Reshaping the interface of a minibinder against a glyoxalase-like domain protein

The surface covered by this binder is a stretch of beta sheet and its flanking loops on a glyoxalase-like domain protein from Actinomycetes. Valine, isoleucine, methionine and phenylalanine form a hydrophobic patch on the strands, while the loops contribute a tryptophan and a segment of aspartate, leucine and isoleucine. The 72-residue minibinder meets this surface with two helices.

Target sequence: MIGLSVDSLGDRRTLVPIKQLDNIGIAVKDVRRAAEFFRDKVGLPVELSLAGEPPSAQVTTGSQYLYVFEVKSSAAAAERHSDLIGNPPGFDHVSFTVDNVDQTYRELRDRGVAFDSEPVTEEAWGIRMAGFRDPEDNSYFLVQTLAPQ

Starting binder sequence: MAGLTPEERYQRQMYMYYSLLLMTIIMILGAERRLRESGDERERERLRRKLRHLYRRKRIIIRLIEEEEAAH

All structures and binding effects here are model predictions, so experiments might show something different. Each mutant is built from the best design so far, called the parent, and compared with it.

The first mutant carries L54F in the binder's second helix, where Leu54 only grazes target Ile85. L54F likely favors complex formation. Phe54 rests against both Asp83 and Ile85 of the target, suggesting that the broader ring covers a part of the loop that leucine hardly reaches. This mutant becomes the parent.

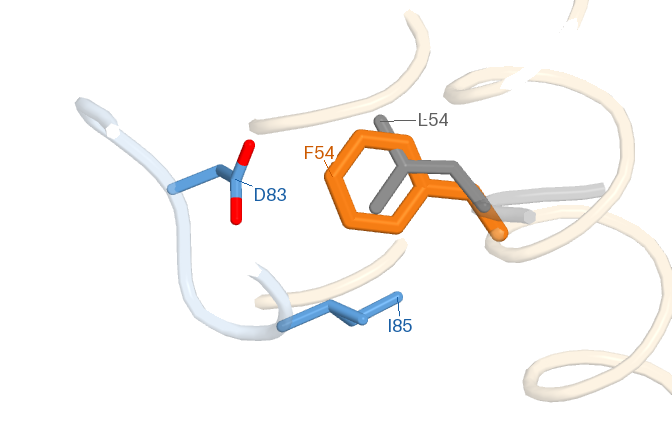
L54F beside target Asp83 and Ile85, with the old side chain in gray, the new one in orange and target residues in blue. Here and below, any dashes link polar atoms that lie close in one sampled model; the text goes by what most predictions agree on, which may be fewer bonds.

Y15L/R34M alters the first helix, where Tyr15 lies against target Trp125 and Ile127, and Arg34 brushes target Asp116. This mutant is predicted to lose much affinity. Leu15 keeps only the Trp125 contact, Met34 finds no lasting partner, and the binder shifts, bringing its Arg57 against target Ile85. The shorter reach of leucine may contribute, but this pair cannot separate the two changes.

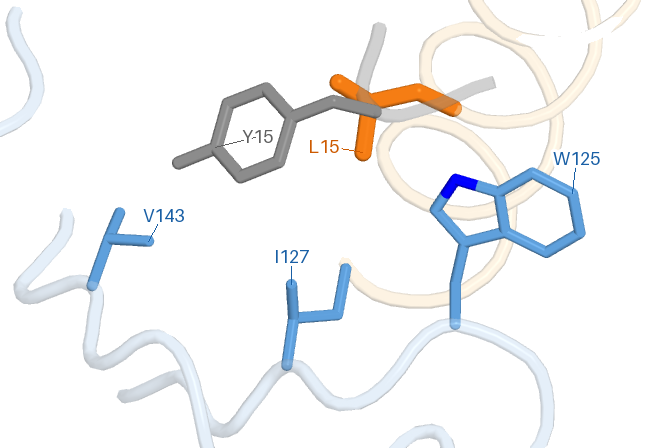
Y15L with target Trp125, Ile127 and Val143.

Consider Y15F/F54I, which removes the hydroxyl beside target Trp125 and Ile127 and the ring beside target Asp83 and Ile85. Relative to the parent, predicted affinity is sharply lowered. Phe15 retains only Ile127, and Ile54 only Ile85. Binder Lys50 loses its salt bridge to target Asp83, although binder Arg34 gains a hydrogen bond to target Ser82. Weakening two sites together may explain the size of the loss.

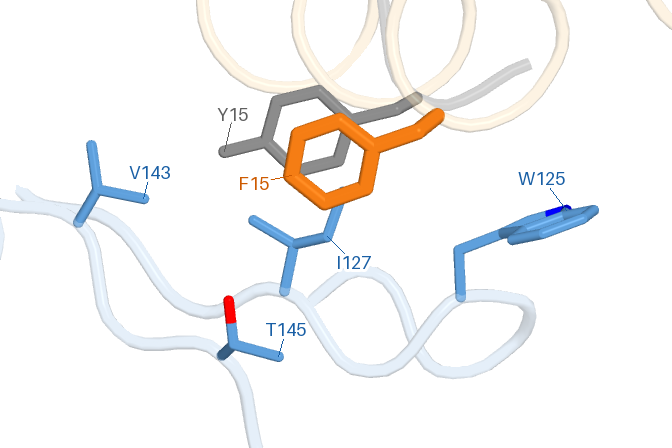
Y15F with target Trp125, Ile127, Val143 and Thr145.

I26L/F54S replaces the same ring along with Ile26, which nestles among target Asp116, Val120, Met129, Ala130 and Phe141. The computed result for binding is a large loss relative to the parent. Leu26 keeps these partners except Asp116, Ser54 makes no stable contact, and binder Gln11 leaves target Trp125. Small, polar serine probably cannot stand in for the ring, though the altered branching at position 26 may also matter.

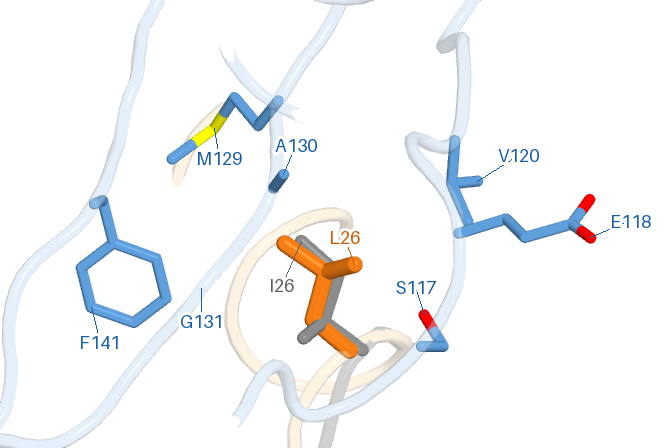
I26L amid target residues including Val120, Met129, Ala130 and Phe141.

Y15L now appears alone, replacing the tyrosine that spans target Trp125 and Ile127. It likely disfavors complex formation. Leu15 again touches only Trp125, which suggests that reaching Ile127 is part of the tyrosine's value. The loss is smaller than it is with R34M alongside.

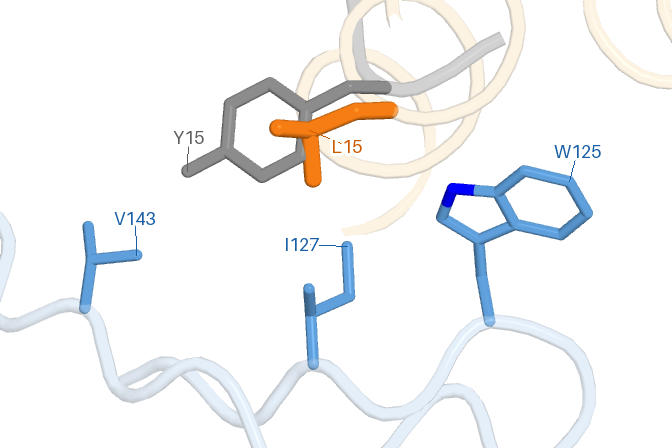
The single change Y15L near target Trp125, Ile127 and Val143.

F54A trims the side chain covering target Asp83 and Ile85 to a methyl group. This mutant is expected to lose affinity. Ala54 still meets Ile85 but not Asp83, and binder Met27 loses contact with target Phe141. Together with L54F, this suggests that a large side chain helps seat the binder against the loop.

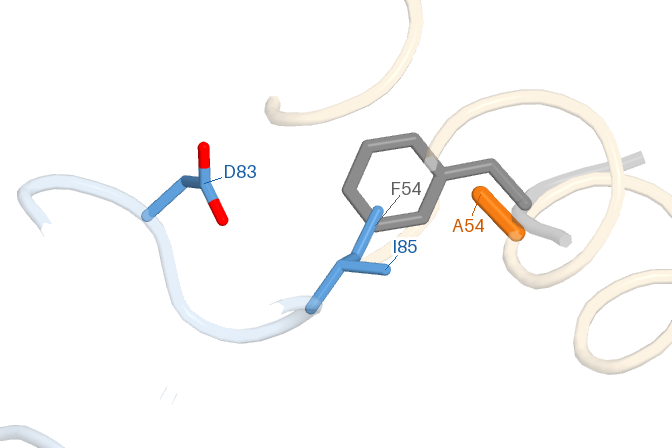
F54A beside target Asp83 and Ile85.

Take R34L, at the arginine that lightly touches target Asp116. Modelled affinity is neither clearly raised nor lowered, and the parent stays. Leu34 has no persistent target contact. Despite their opposite charges, the arginine and aspartate seem to gain little from so marginal a meeting.

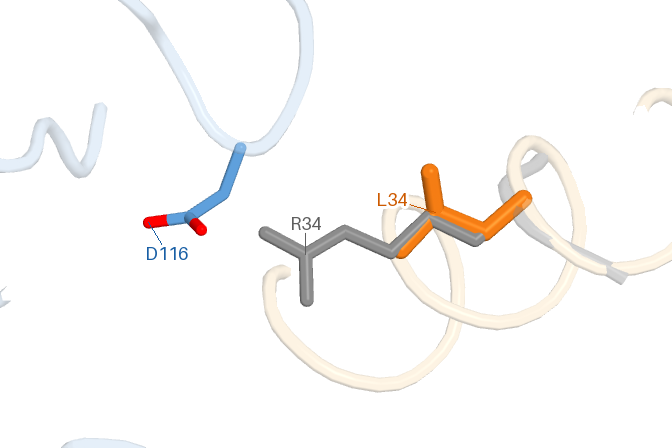
R34L near target Asp116.

E8D shortens an acidic side chain in the first helix that just reaches target Arg13. For binding, the prediction is approximate parity with the parent, and the change is not kept. Asp8 makes no lasting contact, so the original one was probably worth little.

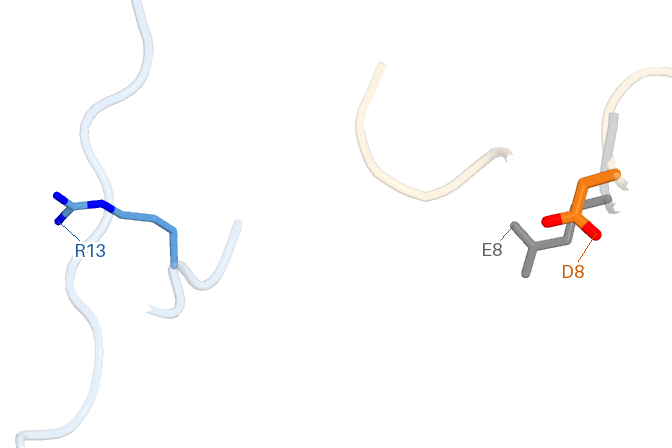
E8D near target Arg13.

R33E reverses the charge of Arg33, which in the parent skims target Phe115 and Asp116. It likely leaves complex formation about the same and is not carried forward. Glu33 has no regular partner, and it may avoid repulsion from Asp116 by facing the solvent.

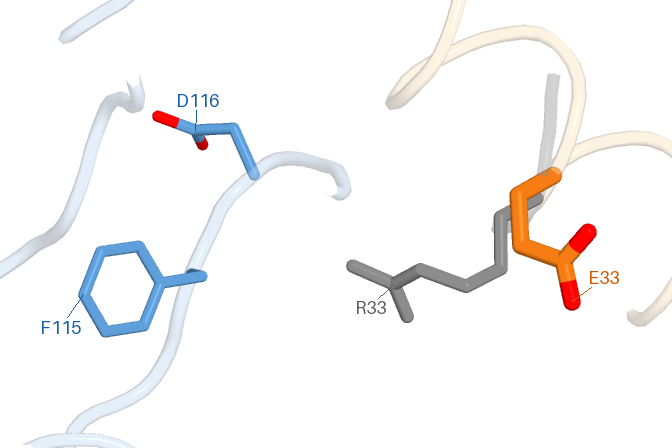
R33E near target Phe115 and Asp116.

R9K/L29M changes Arg9, which has no stable target contact, and Leu29, which leans on target Ser117 farther along the first helix. This mutant is predicted to keep roughly the affinity of the parent, which is retained. Lys9 stays free, Met29 adds target Glu118 and Val120, and binder Met23 picks up target Leu84. The extra contacts bring no evident benefit, perhaps because ordering a flexible methionine has its own cost.

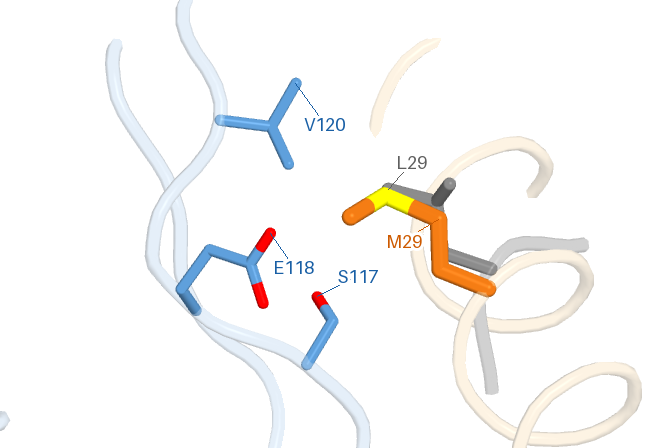
L29M with target Ser117, Glu118 and Val120.

Consider L22M in the middle of the first helix, where Leu22 lies across target Val120, Thr121, Glu122, Ile127, Arg128 and Met129. Computed affinity is lowered relative to the parent. Met22 loses Ile127 and Arg128, although binder Ile25 settles onto target Val120. Branched leucine appears to span these strands better than linear methionine, so hydrophobicity alone is probably not enough here.

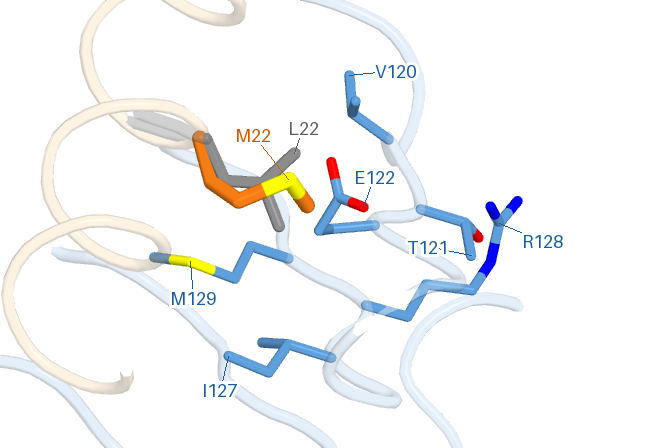
L22M with target Val120, Thr121, Glu122, Ile127, Arg128 and Met129.

Y15K/F54A replaces two rings, one against target Trp125 and Ile127 and the other against target Asp83 and Ile85. The modelled result is a large loss of binding. Lys15 contacts only Trp125, and Ala54 scarcely reaches Ile85. The drop exceeds that of F54A alone, suggesting that a flexible, charged side chain is a poor substitute for tyrosine on this hydrophobic surface.

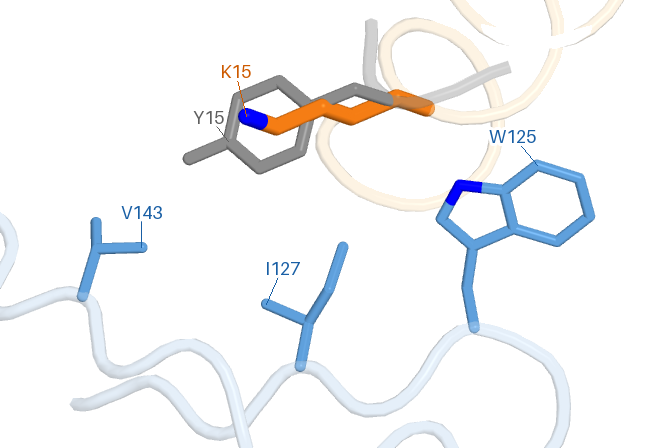
Y15K with target Trp125, Ile127 and Val143.

L4V lies in the binder's N-terminal loop, where Leu4 makes glancing contact with target Arg13. It likely leaves complex formation essentially unaffected, and the parent stands. Val4 holds no steady contact, consistent with a position that contributes little.

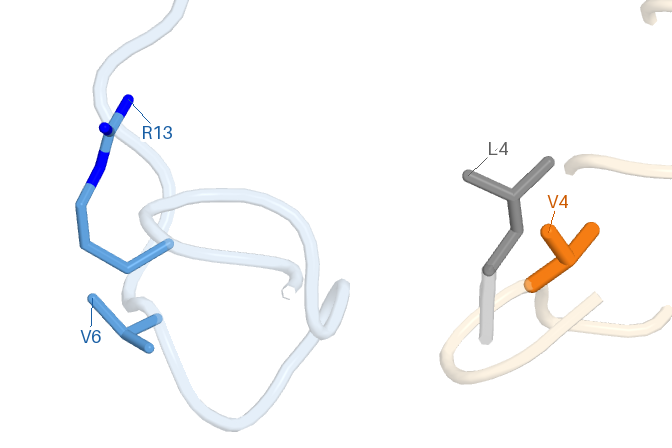
L4V near target Val6 and Arg13.

I25M/I26W changes two neighbors in the first helix. Ile25 grazes target Val120, while Ile26 sits among target Asp116, Val120, Met129, Ala130 and Phe141. This mutant is expected to lose a great deal of affinity. No reliable binding arrangement emerges, so its contacts cannot be read. Tryptophan may be too bulky for the site, but neither change is tested alone.

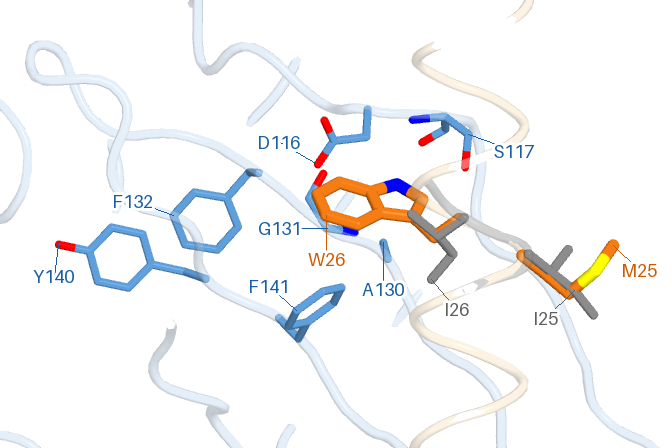
I25M/I26W laid onto the parent's pose, near target residues including Asp116, Ala130 and Phe141.

Take R9M/R33Y, which replaces one arginine without a steady target partner and another that skims target Phe115 and Asp116. Predicted affinity is greatly lowered, and the binder cannot be placed with confidence. Since mutants carrying R9K or R33E fare about as well as the parent, the old contacts do not explain this result.

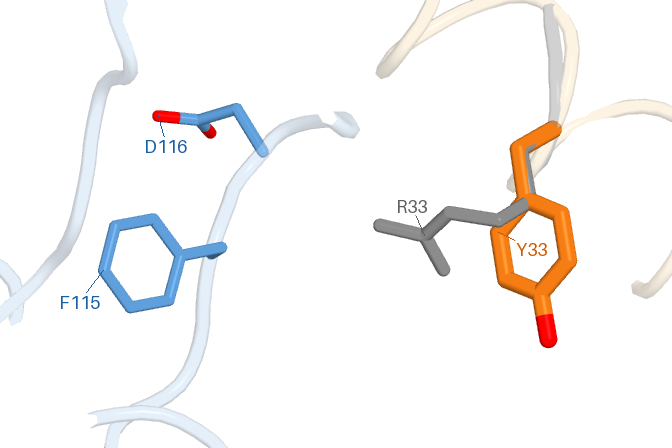
R33Y laid onto the parent's pose, near target Phe115 and Asp116.

Y18I/L20V alters two first-helix residues: Tyr18, which rests on target Glu122, Ala124 and Trp125, and Leu20, which has no lasting target contact. The computed result for binding is a gain over the parent, and both changes are kept. Ile18 trades Ala124 for target Ile127, while Val20 remains off the interface. Elsewhere, binder Met23 meets target Leu84, binder Ile25 presses on target Val120, and binder Glu69 forms a hydrogen bond to target Trp125, which binder Tyr15 no longer rests against. Compact isoleucine may let the helix settle more closely on the sheet, although an indirect effect of Val20 cannot be excluded.

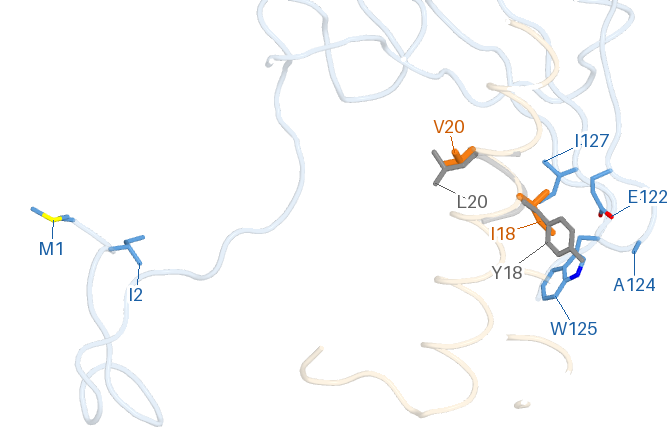
Y18I/L20V with target residues including Glu122, Ala124, Trp125 and Ile127.

The best design overall is Y18I/L20V/L54F. It is predicted to bind far better than the starting design, and its interface is modelled with confidence.

Final binder sequence: MAGLTPEERYQRQMYMYISVLLMTIIMILGAERRLRESGDERERERLRRKLRHFYRRKRIIIRLIEEEEAAH

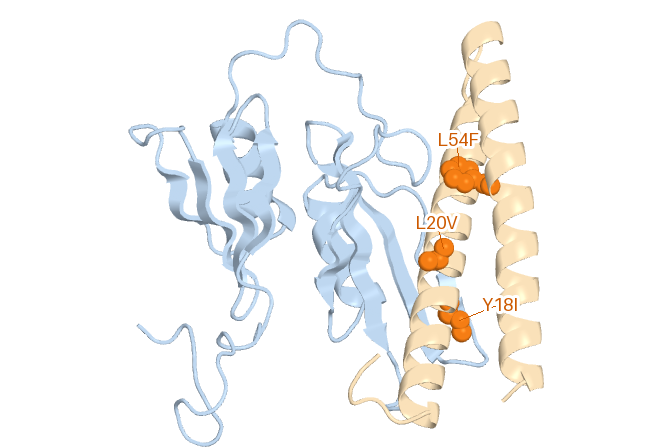
The final complex, with the target in pale blue, the binder in pale orange and the side chains of Y18I/L20V/L54F as orange spheres.

The predictions favor a binder that lays well-fitted hydrophobic side chains across the target's strands. Binder Leu22, Met23 and Ile26 form the center, together covering target Val120, Met129 and Phe141. Toward target Trp125 and Ile127, the favored arrangement is tyrosine at binder position 15 and isoleucine at 18, the latter tested only with Val20. The target loop from Asp83 to Ile85 is best served by a broad ring at binder position 54, alongside the salt bridge from binder Lys50.

The predictions argue against shrinking position 54, giving up the tyrosine at 15 or exchanging the branched Leu22 for methionine. They also disfavor the pairs I25M/I26W and R9M/R33Y. The single changes tried at peripheral positions 4, 8, 33 and 34 make little predicted difference, so shape over the hydrophobic patch and its neighboring loops deserves attention first.